Client: The target is a response regulator receiver protein.

Target sequence: MSNINILLVEDDRLNRELISDFLNPHGYNIINAEDGFEALEKLEDYYVDLILLDIQLPQMNGLEFIYKLKNNFLFTDIPVVALTAHAMLGDKKKFIDAGCDGYIPKPINVDVFESQVKQHLKNSEMVSVLQ

Starting minibinder: MPSKEEILRFFREKYRGKPLEERLRLAEIYFRLFRRKAARNAGPPRLRDMYGEVADQLLIRAAEN

This is the structural model for those sequences.
């Protein structure tokens, strides 16, 4: 049975390790990228079911990455879920308008994080089935 | 929105010059990707059928060289 492949775009090594430690036991395969350029390269080499994107990337900002992704016909269907601090929730409209499919607030709540990820994966499947 | 021919031309260029093993690896990735696109367009059959045809052609063309 194949694992669900999640591309994690996060520049902080400790945050990448924390997220991987939460998700790996649930059968997710975590593909890591430290910035949007590496993320785009990984998309050429791996099948990706969902992207977890830290909006506060230091090199390519998250909006630029979302724009590049959603204007590429190969990858436009991959759900993008923003990891965002509460202070950035006031910018939610901006990320939704750019094509972000959802968000999960930081800090990560260990009690619900896996179910939040699972729900975004299910929402993606339900949209295609309902049509 | 690109046509079937435009998509297949893009992948002909992506396969160009690559060894068989690499073309087959890429074909598996993009086969799954276009199968997902077909599933997401289950309403009008034109898009579903077109994406399914692209997925099949990507496997066939990867093997032809």
């Amino acid at each position: 049975m194949s694992n669900i492949n999640i591309l994690l775009v996060e520049d902080d090594r400790l945050n990448r390790e924390l997220i991987s430690d939460f998700l790996n036991p649930h059968g997710y395969n975590i593909i890591n990228a430290e910035d949007g350029f590496e993320a785009l390269e990984k998309l050429e080499d791996y099948y990706v079911d969902l992207i977890l994107l830290d909006i506060q990337l230091p090199q390519m900002n998250g909006l630029e990455f979302i724009y590049k992704l959603k204007n590429n016909f190969l990858f436009t269907d991959i759900p993008v879920v923003a990891l965002t601090a509460h202070a950035m929730l006031g910018d939610k409209k901006k990320f939704i308008d750019a094509g972000c499919d959802g968000y999960i607030p930081k800090p990560i709540n260990v009690d619900v994080f896996e179910s939040q990820v699972k729900q975004h994966l299910k929402n993606s499947e339900m949209v295609s089935v309902l049509q | 929105m690109p046509s079937k021919e435009e998509i297949l031309r893009f992948f002909r260029e992506k396969y160009r010059g690559k060894p068989l093993e690499e073309r087959l690896r890429l074909a598996e990735i993009y086969f799954r990707l276009f199968r997902r696109k077909a599933a997401r367009n289950a309403g009008p059959p034109r898009l579903r059928d077109m994406y399914g045809e692209v997925a099949d052609q990507l496997l066939i063309r990867a093997a032809e060289n």

Consultant: Every structure and every effect on binding discussed here is computed, not measured.

Client: What does the binder mutation F11L do?

Consultant: It is predicted to weaken binding, so the starting design remains the reference, meaning the best so far. Phe11, in the binder's first helix, rests against target Leu74. The smaller leucine may cover that residue less well, but the mutant cannot be placed reliably on the target, so its contacts are unknown.

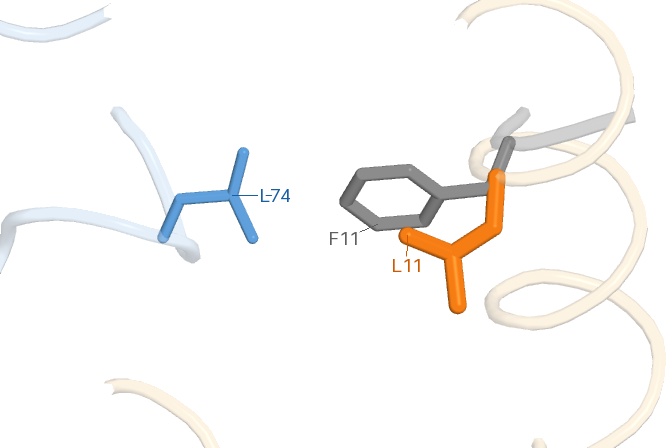
Close-up of F11L near target Leu74, with the old side chain gray, the new one orange and the target residue blue. Throughout, dashed lines are the polar contacts of just the one model drawn; the text follows the consensus of the predictions, so the two can differ.

Client: And L33I/P44N?

Consultant: Predicted affinity rises, and this mutant becomes the reference. In the binder's second helix, Leu33 lies against target Leu74 and Phe75, whereas Ile33 meets Tyr47 and Leu74. Binder Lys37 loses its own contact with Leu74. Loop position 44 makes no lasting contact with either side chain. Isoleucine's branching may suit this hydrophobic patch, but neither mutation can be credited alone.

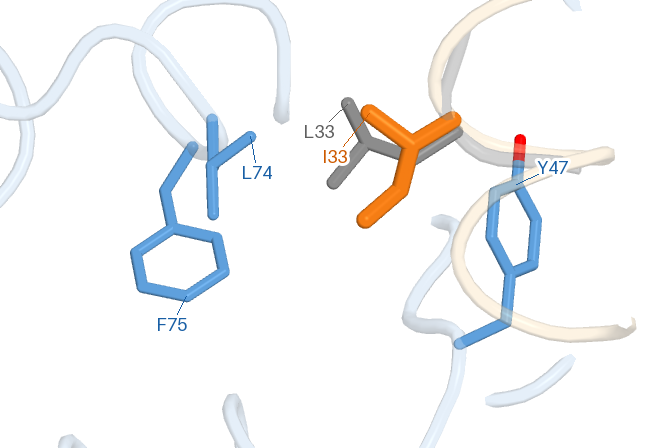
L33I beside target Tyr47, Leu74 and Phe75.

Client: How does F11I/I29K compare with that?

Consultant: The modelled interface deteriorates sharply. Ile11 lets go of target Leu74. Lys29 still lies along target Tyr46 and Tyr47, but trades packing on Asp45 for a hydrogen bond to the Glu44 backbone. Binder Arg25 also loses its salt bridge to target Asp45. New contacts elsewhere apparently do not compensate, and either mutation could be responsible.

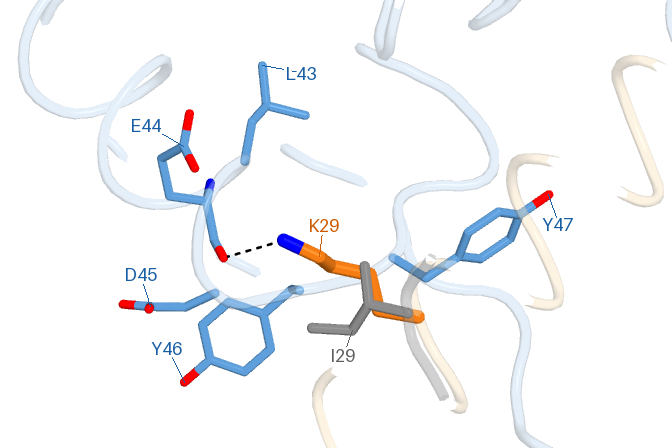
I29K with the target stretch from Leu43 to Tyr47.

Client: What about R32V?

Consultant: Predicted affinity falls steeply. Valine touches target Tyr47, as arginine does, but binder Arg36, a helical turn away, loses its hydrogen bond to the backbone of target Val48. The long Arg32 side chain may both cover the tyrosine ring and help position its neighbour.

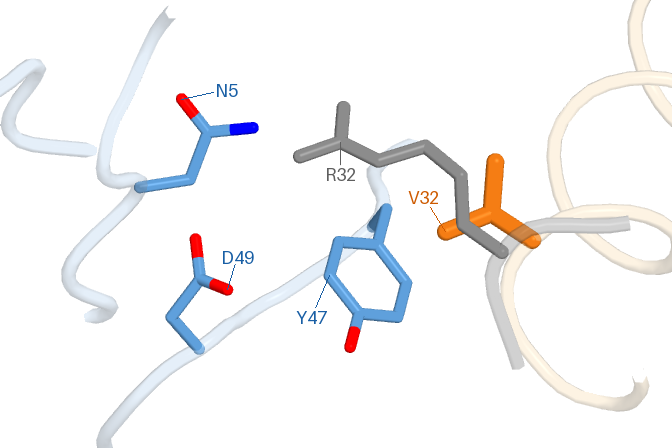
R32V with target Asn5, Tyr47 and Asp49.

Client: What happens with R32M/R40F?

Consultant: This pair is predicted to weaken binding. Met32 stays on target Tyr47, though binder Ile29 slips off that ring. Phe40 sits against target Asp77 and Ser128, but cannot reproduce arginine's salt bridge to Asp77 or its hydrogen bond to the Ser124 backbone. The cost could come from either position.

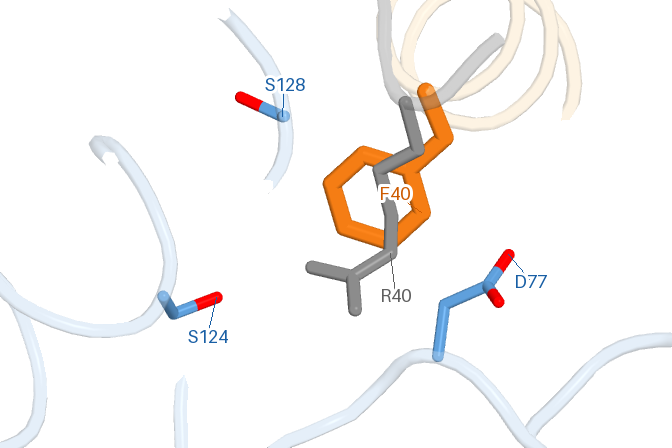
R40F with target Asp77, Ser124 and Ser128.

Client: And the charge reversals E22R/E64R?

Consultant: Predicted affinity is about the same, so the reference stands. Arg22 forms a new salt bridge with target Asp45 while binder Arg25 loses its own, which suggests that one arginine simply replaces the other. Position 64 has no stable target contact before or after.

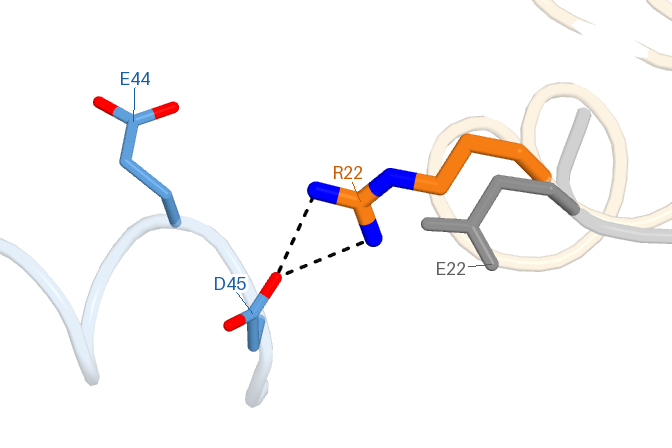
E22R near target Glu44 and Asp45.

Client: What does Y15F do?

Consultant: It leaves predicted binding essentially unchanged and is not kept. Neither ring engages the target consistently, so the hydroxyl seems dispensable. Binder Phe10 picks up a contact with target Leu74, without evident benefit.

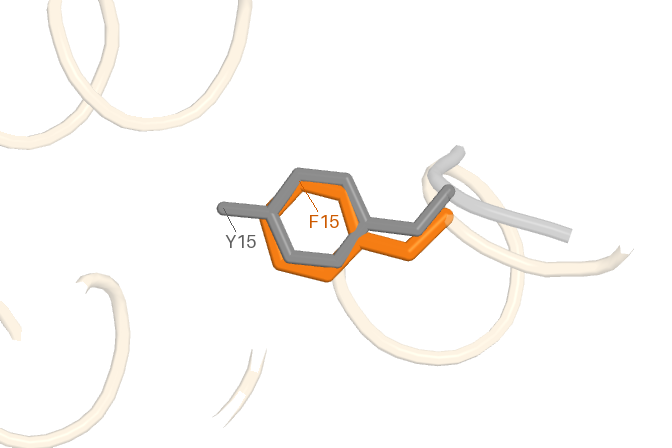
Y15F, with no target residue near enough to draw.

Client: How does R32T/R40A fare?

Consultant: It is predicted to weaken binding greatly. Short side chains replace the arginine lying on target Tyr47 and the one bonding to target Asp77 and Ser124. The mutant's placement is too uncertain to describe new contacts. The result echoes R32V, although a contribution from R40A cannot be excluded.

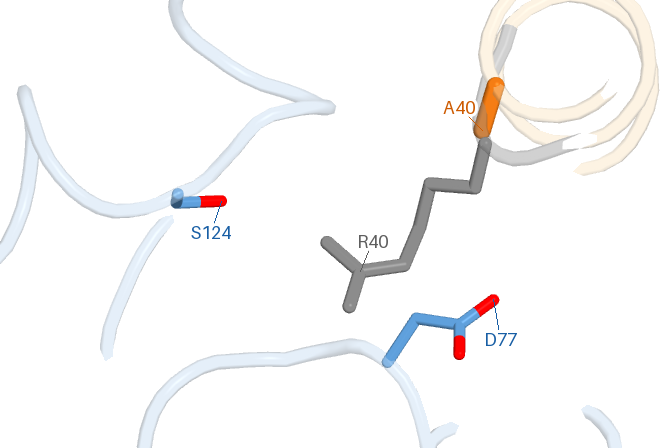
R40A with target Asp77 and Ser124.

Client: What about R40N alone?

Consultant: Predicted affinity holds roughly level, and the reference keeps Arg40. Asparagine only grazes target Asp77, giving up the salt bridge and the hydrogen bond to target Ser124. Those bonds apparently add little, perhaps because water competes for them. That points toward position 32 in the two double mutants, without proving it.

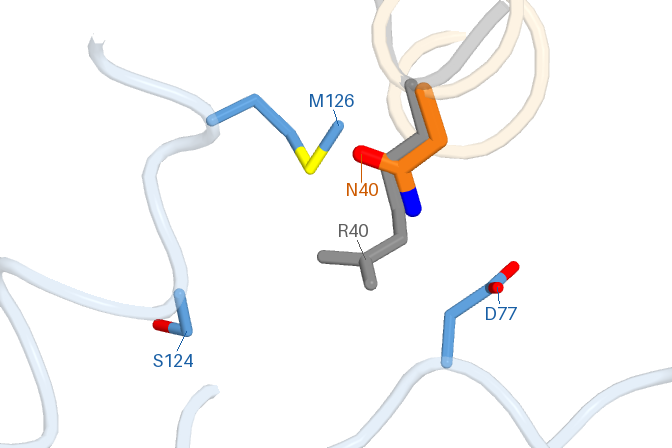
R40N with target Asp77, Ser124 and Met126.

Client: And K37M?

Consultant: The modelled interface deteriorates severely. Binder Lys37 lays its hydrocarbon stem against target Phe73, while its amino group hydrogen-bonds to that residue's backbone and pairs with target Asp77. Methionine preserves only the packing. Other contacts shift too, including binder Tyr51 leaving Phe73, but losing the charged tip is the likeliest cause.

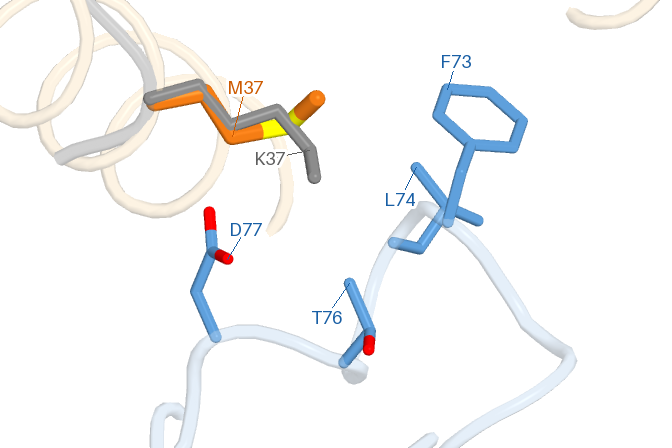
K37M with target Phe73, Leu74, Thr76 and Asp77.

Client: What is the effect of I29M?

Consultant: Predicted affinity falls. Binder Ile29 fits against target Asp45, Tyr46 and Tyr47, and methionine touches all of these plus Glu44, so the contacts alone do not explain the loss. A compact, branched side chain may fit more snugly than a long, flexible one.

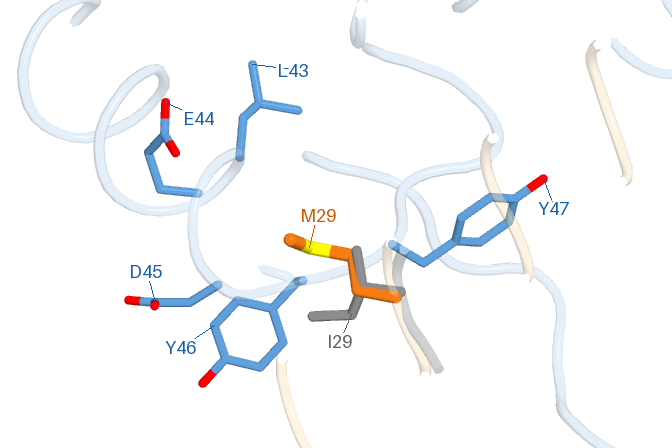
I29M beside target residues Leu43 through Tyr47.

Client: And the combination K14D/I29M?

Consultant: It too is predicted to weaken binding relative to the reference. Met29 makes the same contacts as in the single mutant, and Asp14 loses the salt bridge that Lys14 forms with target Glu44. An acid is a poor partner for glutamate, but I29M is unfavourable by itself, so the share due to K14D is unclear.

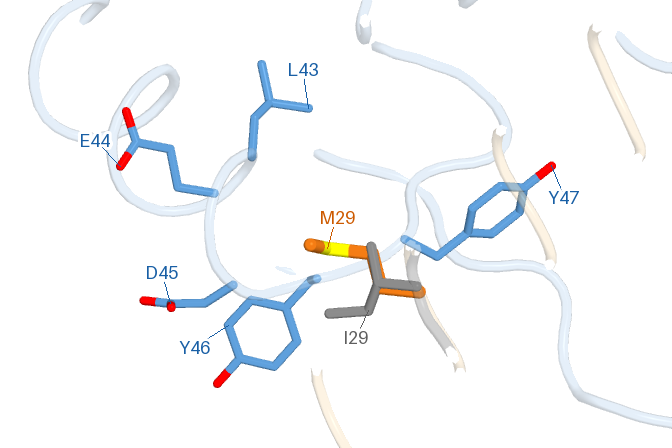
I29M in the double mutant, with target Leu43 through Tyr47.

Client: How about K14L/K37I?

Consultant: The modelled interface deteriorates. Leu14 has no hold on target Glu44, and Ile37 touches target Phe73 and Leu74 without lysine's hydrogen bond or salt bridge. Binder Ile7, Phe11 and Ile29 also lose packing contacts. Hydrophobic side chains seem unable to stand in for this pair of lysines, though their separate effects are unresolved.

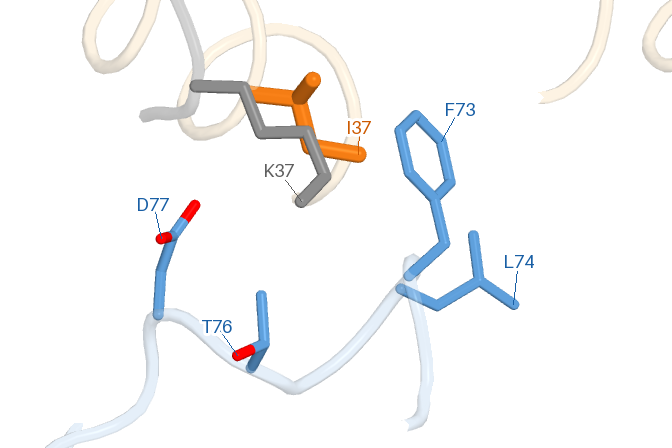
K37I with target Phe73, Leu74, Thr76 and Asp77.

Client: What does K14G do by itself?

Consultant: Predicted affinity falls. The salt bridge to target Glu44 disappears, and binder Ile29 loses touch with target Tyr47. Glycine may also loosen the first helix, but the missing bridge is common to every mutant at position 14, suggesting that the positive charge matters.

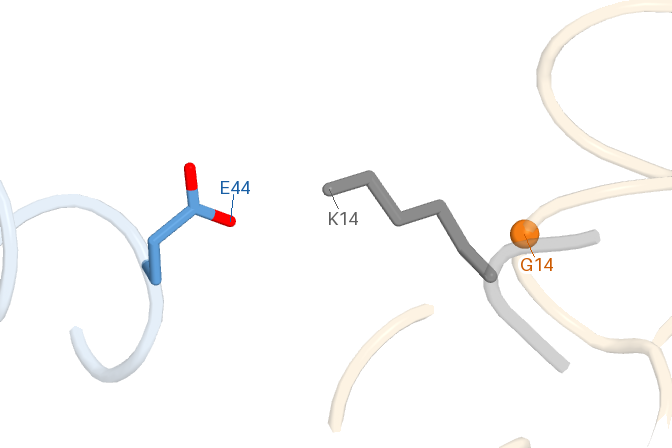
K14G with target Glu44.

Client: And M1P/A39R?

Consultant: The modelled interface improves, and both mutations enter the reference. Position 1 makes no persistent target contact either way. Unlike alanine, Arg39 reaches far enough to brush target Tyr47 and Ser128, and binder Arg36 gains packing against target Asp77. Extra positive charge may suit this acidic surface, but the gain cannot be assigned to one mutation.

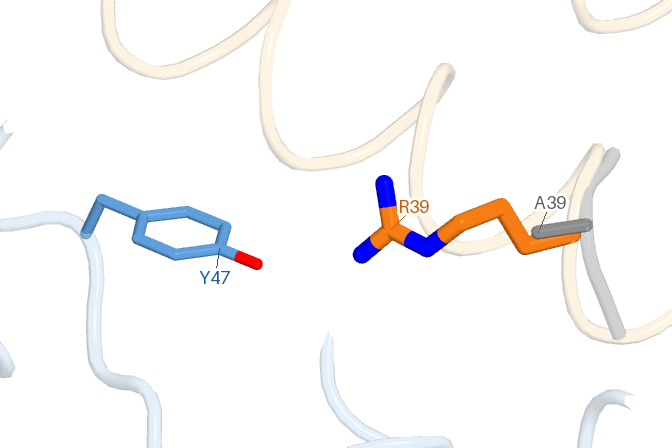
A39R near target Tyr47.

Client: From there, what does F11E/R36M do?

Consultant: It is predicted to weaken binding. Glu11 gives up phenylalanine's contact with target Leu74. Met36 stays against target Asp77, but loses arginine's packing on Tyr47 and its hydrogen bonds to Tyr47 and the Val48 backbone. Both changes plausibly cost something: one puts charge by a hydrophobic patch, and the other removes hydrogen-bond donors.

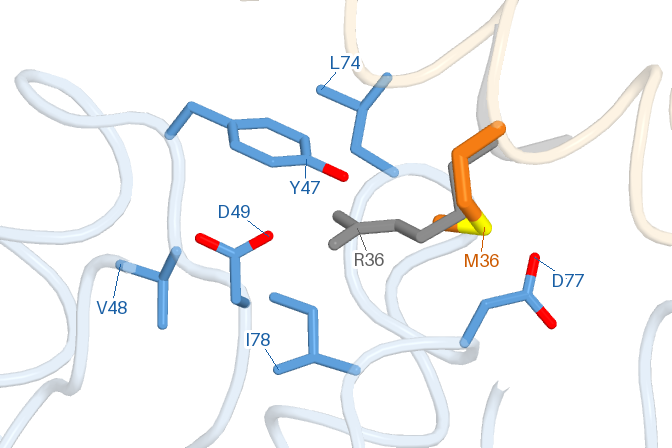
R36M with target Tyr47, Val48, Asp49, Leu74, Asp77 and Ile78.

Client: What about A27G?

Consultant: Predicted binding hardly moves, and the reference retains Ala27. Neither residue has a regular partner on the target, and the second helix appears to tolerate glycine here.

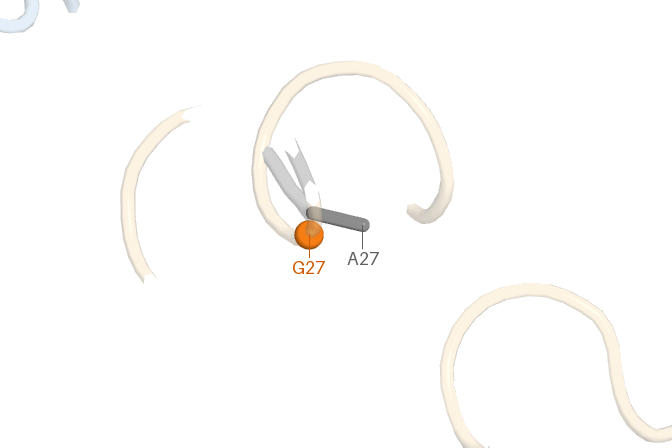
A27G, with no target residue within drawing range.

Client: And L58A?

Consultant: This is predicted to strengthen binding, and it becomes the reference. Position 58, in the third helix, has no sustained target contact as leucine or alanine. Elsewhere, binder Phe10 and Ile33 regain contact with target Leu74, while binder Phe11 leaves it and Ile7 leaves target Phe73. The smaller residue may let the helices settle differently, but the contacts give no clear explanation.

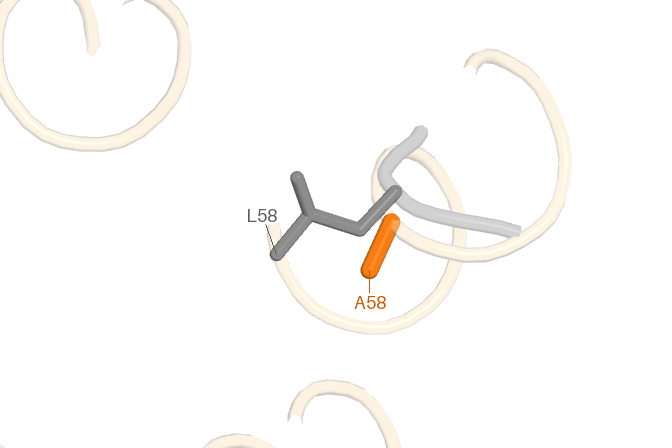
L58A, with no target residue close enough to show.

Client: Which design is best overall?

Consultant: The one carrying M1P/L33I/A39R/P44N/L58A. Its interface is modelled with confidence, and it is predicted to bind far better than the start.

Its sequence is: PPSKEEILRFFREKYRGKPLEERLRLAEIYFRIFRRKARRNAGNPRLRDMYGEVADQALIRAAEN

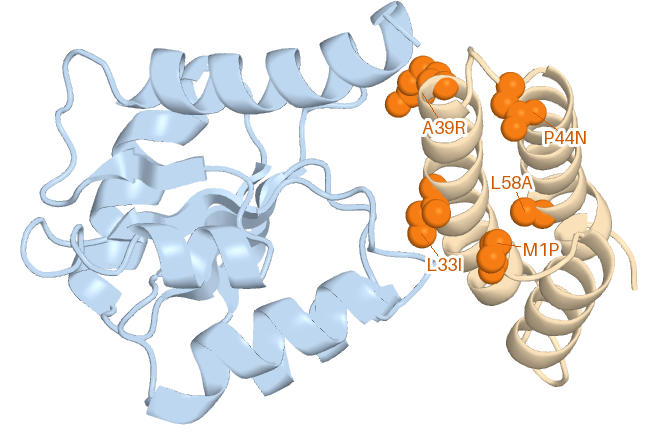
The whole final complex, with the target pale blue, the binder pale orange and side chains that differ from the start as orange spheres.

Client: What does this target want from a binder?

Consultant: The predictions favor a helix that covers two patches on the target, Tyr46 with Tyr47 and Phe73 with Leu74, flanked by positive side chains for the nearby acids. On the binder, that means compact, branched Ile29 on the tyrosines, Ile33 spanning both patches, and aromatic Phe10, Phe34 and Tyr51 around the second. Binder Phe11 is worth keeping too: its contact is absent from the final model, but every mutant replacing it fares worse.

Among the binder's charged residues, the strongest cases are Arg32, lying on target Tyr47, and Lys37, bonding to target Asp77 and the Phe73 backbone. Binder Lys14 and Arg25 pair with target Glu44 and Asp45, while binder Arg36 hydrogen-bonds to target Tyr47 and the Val48 backbone. In the final model, binder Arg39 also reaches target Glu125. Position 40 accepts asparagine despite arginine's extensive contacts.

The predictions argue against shortening binder Arg32, removing the charge at 14 or 37, or putting a long, flexible side chain at 29. They favor keeping those anchors while exploring positions outside the interface, where a change such as L58A can still raise predicted affinity.